Designing an antibody Fv against a DUF6894 family protein

The target is a DUF6894 family protein from Bradyrhizobium: MTRYYFDLIGEVPARDFLGHECSSEMEAREHASFIAHRIGNEHPHFVKPGNQIAVREEGGDAFYQAPIALTSRSGHH

The starting Fv, numbered sequentially along each chain, with HC (heavy) and LC (light) distinguishing its residues from the target's: VH: EVKLVESGGGLVQPGGSLSLSCAASGFTFSYYLMTWVRQPPGKALEWLALIQNELMGETTEYSASVKGRFTISRDNSQSILYLQMNALRAEDSATYYCTRDGQTDYTDGYWGQGTTLTVSS VL: DIQMTQSPASLSVSVGETVTITCRATKNVENDLAWYQQKQGRSPQLLVYAASNLADGVPSRFSGSGSGTQFSLRINSLQSEDFGNYYCQHNQNAPLTFGGGTKLEIK

Here is the predicted structure of the unmutated complex.
Amino acid sequence: MTRYYFDLIGEVPARDFLGHECSSEMEAREHASFIAHRIGNEHPHFVKPGNQIAVREEGGDAFYQAPIALTSRSGHH
Amino acid sequence: EVKLVESGGGLVQPGGSLSLSCAASGFTFSYYLMTWVRQPPGKALEWLALIQNELMGETTEYSASVKGRFTISRDNSQSILYLQMNALRAEDSATYYCTRDGQTDYTDGYWGQGTTLTVSS
Amino acid sequence: DIQMTQSPASLSVSVGETVTITCRATKNVENDLAWYQQKQGRSPQLLVYAASNLADGVPSRFSGSGSGTQFSLRINSLQSEDFGNYYCQHNQNAPLTFGGGTKLEIK
């Protein structure tokens, strides 16, 4: 398990000081998408290209960004 | 102008409770992570707690010294930050500051003037 | 948790001297380090953010340097208004701990 941090980037930036334990980088990317969709669904005004969740390890640079987005019901198939 | 005004400090007995508030103005309060920091007389600054902005779910974290006894909360409609303090001890005597954390790398550094808590018999 | 060790604890110097205050983190905090000045009876004020960037309105005689675990605040040509307490604080992750402070006394 490695602790990853999920920072909000864009017009209302917010640093993640708590982090989340993930067993892999893939799990961390999935968690970033979960956060990004939660924000997009709850606050649709922030679904814009520059608003993203950036993923980093403790003491590291961001290595992945998930754009703030709505959860698509029709995204299957 | 950004303004933070703490209130609610006073004298309490050990084991007592007190609630602090911080009135915020001059900025969109719900966009900012907010913190409480305290300073006992003649001693160093001590970070106590944070509460995340609305977009990030208003998650909270506490220093070990107050976890389980203190609760940070916010009312975004009134732009007020709170600190509920229970099971107070003499070592909790301090000036308490509310602070706004910068949205990018501490660029703002805004602090209130502080409110003083004294815990004694 | 990341602890911040600040030194010296106090310093007595004359106007016009150059002083350096240091801060050491127990873990890598990259450049996530701020310096605050607190004059007696006042709230802390931000001097330096992200290790080396001066906050607005801070005189250029102040400078911050370092990264990782070792940081310094330097004050060139000390002025009488510079006396007071100085604190470092990291913001890598919670808890956002402060250093123990440095009391700067002007002789």

Every structure and effect on binding here is computed, a presumably sensible guess rather than a measurement.

Problem. What does HC Met56→Phe do to the starting design?

Solution. The calculation strongly disfavors it. In CDR-H2, the methionine rests against target Leu8, whereas the variant cannot be placed reliably on the target. A rigid ring may not fit where a flexible chain does.

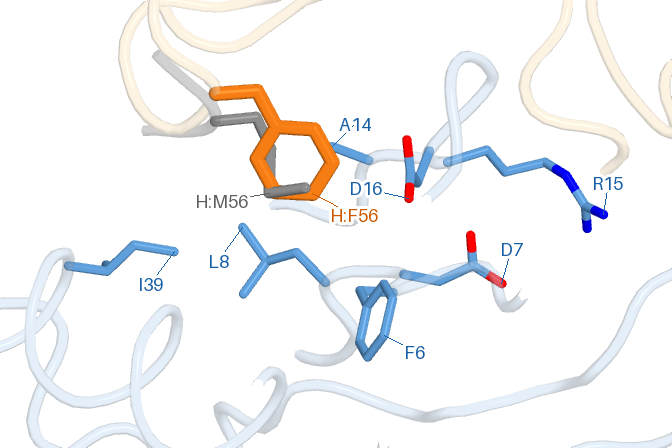
HC Met56→Phe near target Leu8, Ala14 and Ile39, with the old side chain gray, the new one orange and the target's residues blue. Each close-up shows one of several predicted models, with close polar atoms joined by dashes; the discussion ignores those that don't recur across predictions.

Problem. How does HC Leu55→Glu/LC Ala94→Gly fare?

Solution. It is predicted to destabilize the complex greatly. HC Leu55 nestles among target Leu8, Val12, His43 and Phe46, while LC Ala94 touches target Phe17 and shares a backbone hydrogen bond with it. No dependable arrangement emerges for the variant. Burying a charge and loosening a bonded backbone could each be costly.

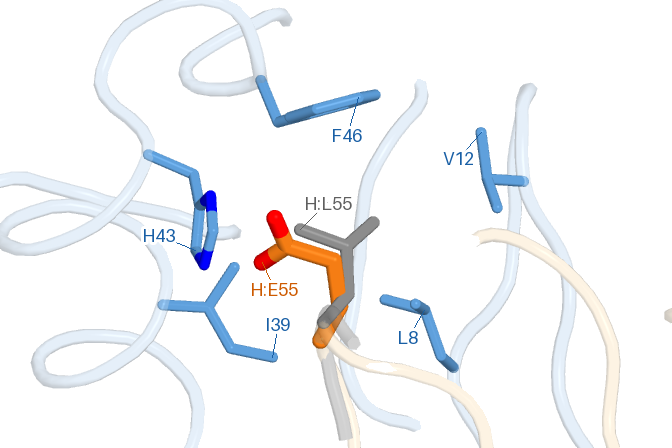
HC Leu55→Glu, laid onto the earlier design's pose, among target Leu8, Val12, His43 and Phe46.

Problem. What follows from HC Leu33→Trp/HC Leu50→Ser?

Solution. This variant is heavily disfavored by the calculation. Both leucines touch target Phe17, as do their replacements, but LC Asn91 and LC Leu96 lose that ring and HC Glu54 leaves target His43. Reshaping one wall of the pocket seems to disturb the other.

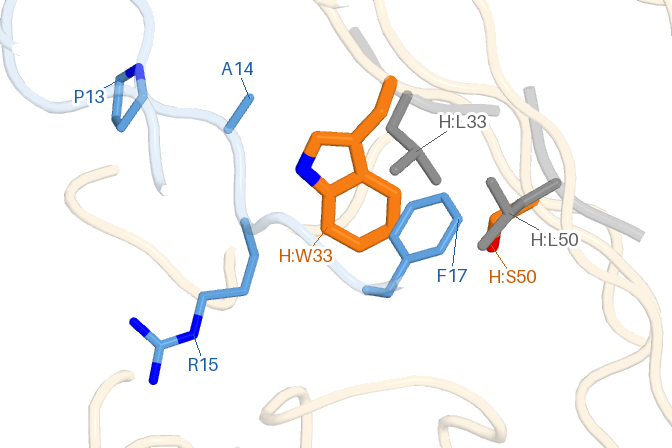
HC Leu33→Trp/HC Leu50→Ser beside target Arg15 and Phe17.

Problem. What about LC Leu96→Tyr, in CDR-L3?

Solution. A large destabilization is predicted. The leucine lies against target Phe17, and with tyrosine the binding geometry becomes uncertain. The pocket probably lacks room for a bulkier side chain with a polar tip.

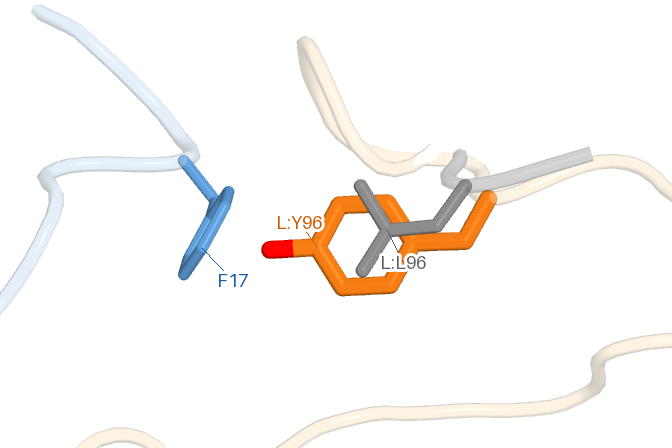
LC Leu96→Tyr beside target Phe17.

Problem. How does CDR-H2 respond to HC Leu55→Ile/HC Met56→Ser?

Solution. The calculation disfavors the pair. Isoleucine keeps target His43 and Phe46 and adds Ile39, but gives up Leu8, Val12 and a backbone hydrogen bond to Arg38. Serine only grazes target Leu8, which methionine covered. HC Tyr31 and HC Glu54 also lose contacts. Thinner hydrophobic packing is a likely cause.

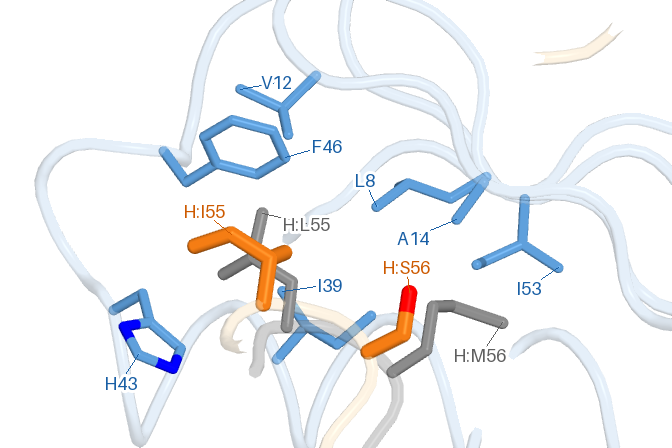
HC Leu55→Ile/HC Met56→Ser among target Leu8, Val12, Ile39, His43 and Phe46.

Problem. What happens with LC Asp32→Thr/LC Leu96→Glu?

Solution. The complex is predicted to be far less stable, and no trustworthy structure results. The substitutions remove a salt bridge to target Arg15 and put a charge where leucine met target Phe17. A carboxylate is a poor partner for that ring's face, though the two effects are not separated here.

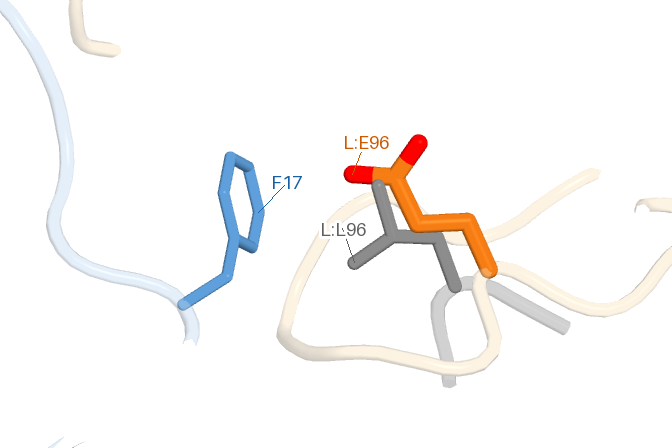
LC Leu96→Glu next to target Phe17.

Problem. Where does HC Tyr31→Asn, in CDR-H1, lead?

Solution. It is favored by the calculation and becomes the best design so far. Tyrosine touches target Val12 and Phe46; asparagine keeps only Val12, and LC Asn91 eases away from target Phe17. These contacts do not explain the gain.

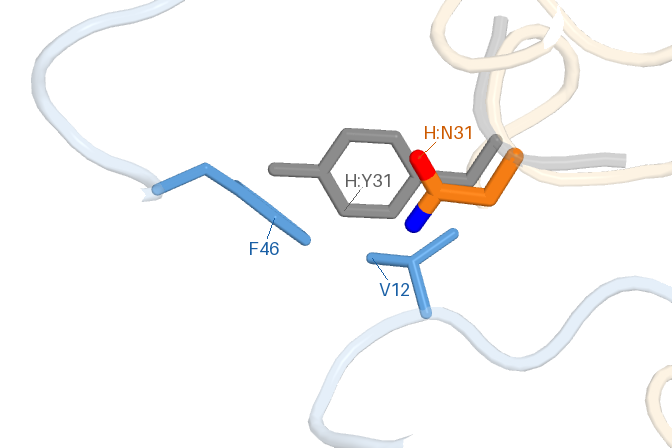
HC Tyr31→Asn near target Val12 and Phe46.

Problem. With HC Asn31 carried forward, what does HC Gln52→Asn/HC Gln103→Gly do?

Solution. It is predicted to destabilize the complex. The shorter amide still hydrogen-bonds to the backbone of target Arg15, but glycine in CDR-H3 scarcely reaches target Pro13. Despite new contacts elsewhere, HC Leu50 loses target Leu18 and HC Asp101 loses target Phe17. Perhaps keeping the bond with a shorter arm shifts the surrounding packing.

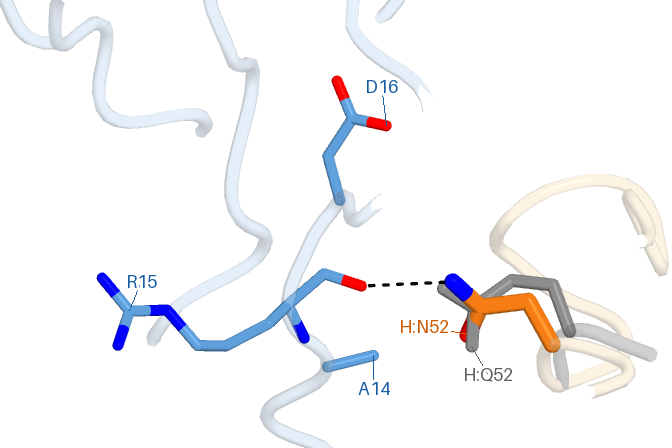
HC Gln52→Asn beside target Ala14, Arg15 and Asp16.

Problem. What should we expect of HC Gly57→Gln/LC Leu96→Phe?

Solution. The calculation disfavors it sharply. Glutamine hydrogen-bonds to target Arg38, which glycine hardly reached, and phenylalanine still meets target Phe17. However, HC Leu50 and HC Asp101 lose that ring, and HC Met56 loses target Leu8. Crowding at LC position 96 would agree with the tyrosine variant.

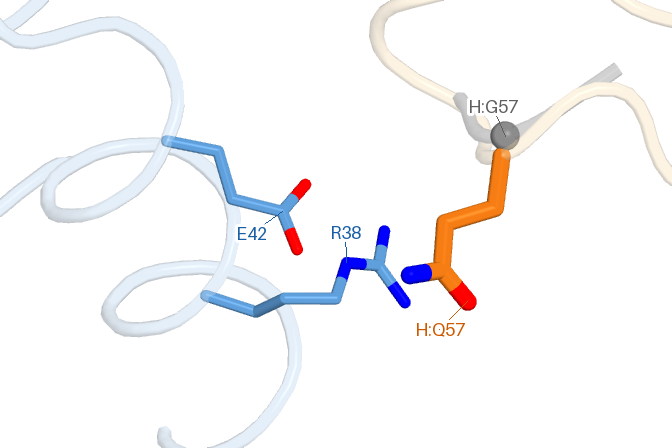
HC Gly57→Gln near target Arg38 and Glu42.

Problem. How does CDR-H3 take HC Gln103→Gly/HC Asp105→Ser?

Solution. Predicted stability is about unchanged, and the pair is not kept. Packing against target Pro13 fades and a backbone hydrogen bond to target Arg15 goes, while LC Glu30 gains a bond to the backbone of target Gly60. Since glycine is tolerated here, suspicion for the earlier loss falls on HC Gln52→Asn, without proof.

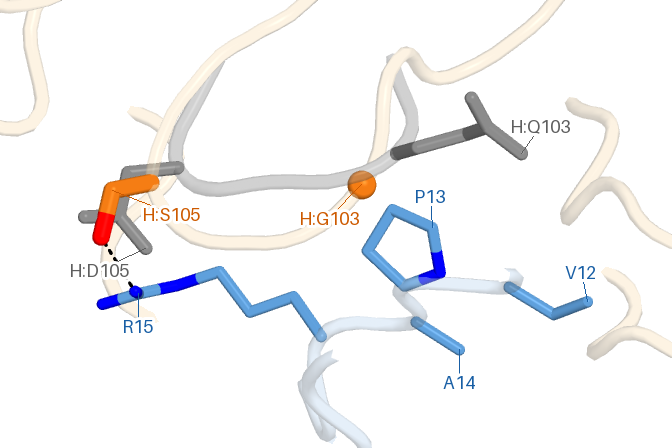
HC Gln103→Gly/HC Asp105→Ser along target Val12, Pro13, Ala14 and Arg15.

Problem. What comes of HC Thr104→Asp/LC Asn91→Val?

Solution. The calculation is essentially indifferent, so the best design so far stands. Threonine only brushes target Pro13 and Arg15, and aspartate finds no lasting partner. Valine, like asparagine, skims target Arg15 and Phe17. Little contact is made or broken.

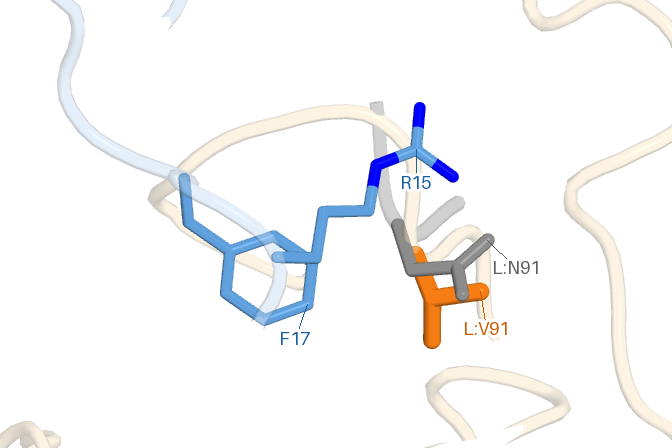
LC Asn91→Val near target Arg15 and Phe17.

Problem. And LC Asn91→Trp/LC Asn93→His, both in CDR-L3?

Solution. This pair is predicted to stabilize the complex and is carried forward. Tryptophan settles against target Phe17, although HC Leu50 and HC Asp101 lose it. Histidine drops asparagine's hydrogen bond to target Tyr5 but still touches that ring, and it adds packing to the retained bond with target Glu58. Larger aromatic surfaces plausibly fill space the asparagines left, though neither substitution can claim the gain alone.

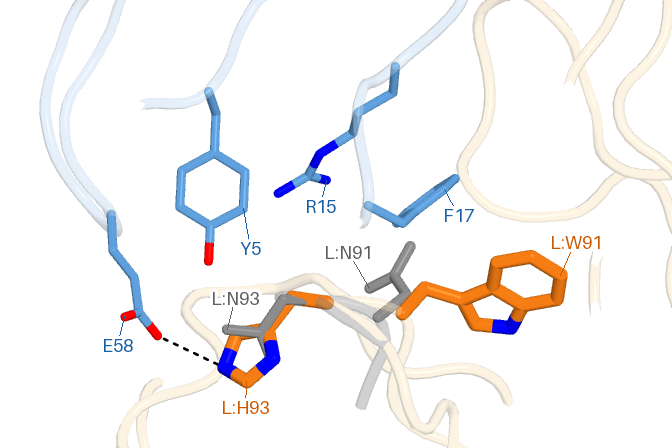
LC Asn91→Trp/LC Asn93→His with target Tyr5, Arg15, Phe17 and Glu58.

Problem. What is the effect of HC Thr59→Pro/LC Asp32→Gly?

Solution. The calculation favors it, making it the best design so far. Proline presses on target Leu18, which threonine hardly met. Glycine abandons the salt bridge to target Arg15, and LC Gln92 trades its bond to that arginine for contact with target Glu58. HC Met56 gains target Ile53 and a backbone hydrogen bond to target Arg38. A better seated CDR-H2 may outweigh the lost polar contacts, but the substitutions are only tested together.

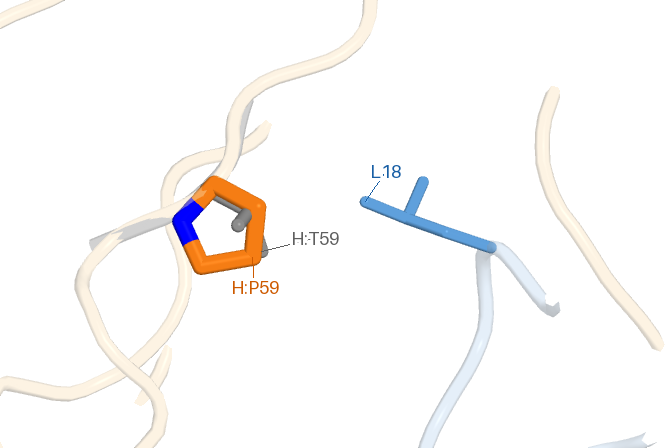
HC Thr59→Pro beside target Leu18.

Problem. How does HC Leu55→Phe compare with that design?

Solution. The prediction comes out about level, and leucine stays. The ring holds target Val12, His43 and Phe46 but loses Leu8 and the backbone bond to Arg38, while HC Met56 moves from target Ile53 to Ala14. This patch apparently accepts another large hydrophobic side chain without rewarding it.

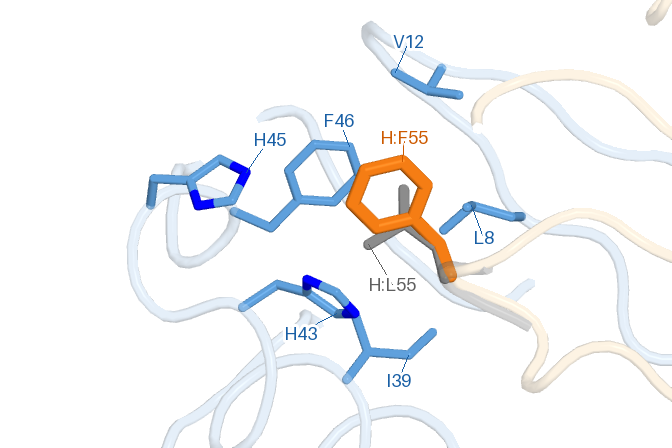
HC Leu55→Phe among target Leu8, Val12, His43 and Phe46.

Problem. What does the reversal HC Asn31→Tyr do now?

Solution. It makes no clear difference to the calculation, so asparagine remains. Tyrosine again adds target Phe46 to the contact with Val12. The earlier advantage of asparagine may therefore depend on the rest of the design.

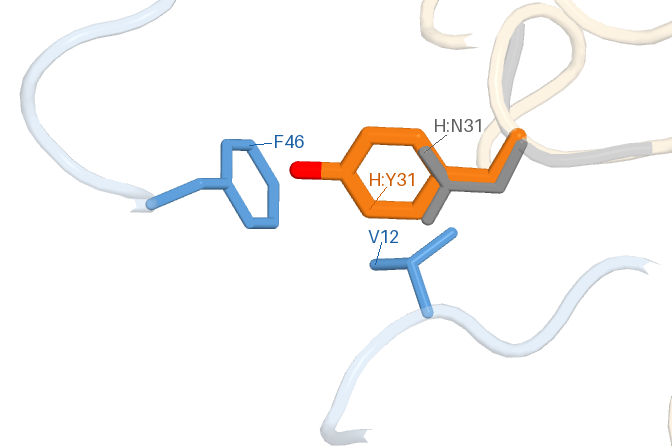
HC Asn31→Tyr near target Val12 and Phe46.

The best design overall carries HC Tyr31→Asn/HC Thr59→Pro/LC Asp32→Gly/LC Asn91→Trp/LC Asn93→His. The calculation strongly favors it over the start and models its interface with confidence.

Its sequence is: VH: EVKLVESGGGLVQPGGSLSLSCAASGFTFSNYLMTWVRQPPGKALEWLALIQNELMGEPTEYSASVKGRFTISRDNSQSILYLQMNALRAEDSATYYCTRDGQTDYTDGYWGQGTTLTVSS VL: DIQMTQSPASLSVSVGETVTITCRATKNVENGLAWYQQKQGRSPQLLVYAASNLADGVPSRFSGSGSGTQFSLRINSLQSEDFGNYYCQHWQHAPLTFGGGTKLEIK

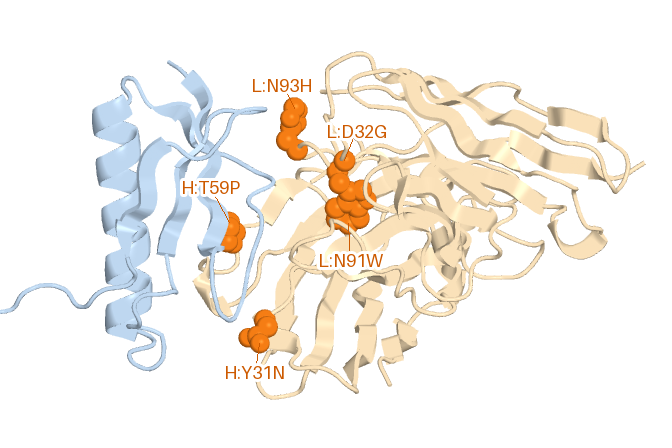
The final complex, with the target pale blue, the binder pale orange and the side chains that differ from the start as orange spheres.

What, then, does this target want from a binder? The predictions favor a fitted hydrophobic pocket around target Phe17, lined by HC Leu33, HC Tyr106, LC Trp91 and LC Leu96, with LC Ala94 bonding backbone to backbone. They also favor nonpolar side chains in CDR-H2: leucine or phenylalanine at HC position 55 against target Val12, His43 and Phe46, flexible HC Met56 against target Leu8, Ile35 and Ile53, and HC Leu50 and HC Pro59 against target Leu18. Among polar contacts, the favored design keeps HC Gln52 on the backbone of target Arg15 and sets LC His93 against target Tyr5 and Glu58. The salt bridge to target Arg15 appears dispensable, at least alongside HC Pro59.

The predictions argue most directly against tyrosine at LC position 96 and phenylalanine at HC position 56. Paired substitutions also caution against putting charge into either hydrophobic patch, shrinking HC Met56, or exchanging HC Leu33 and HC Leu50 for very different shapes.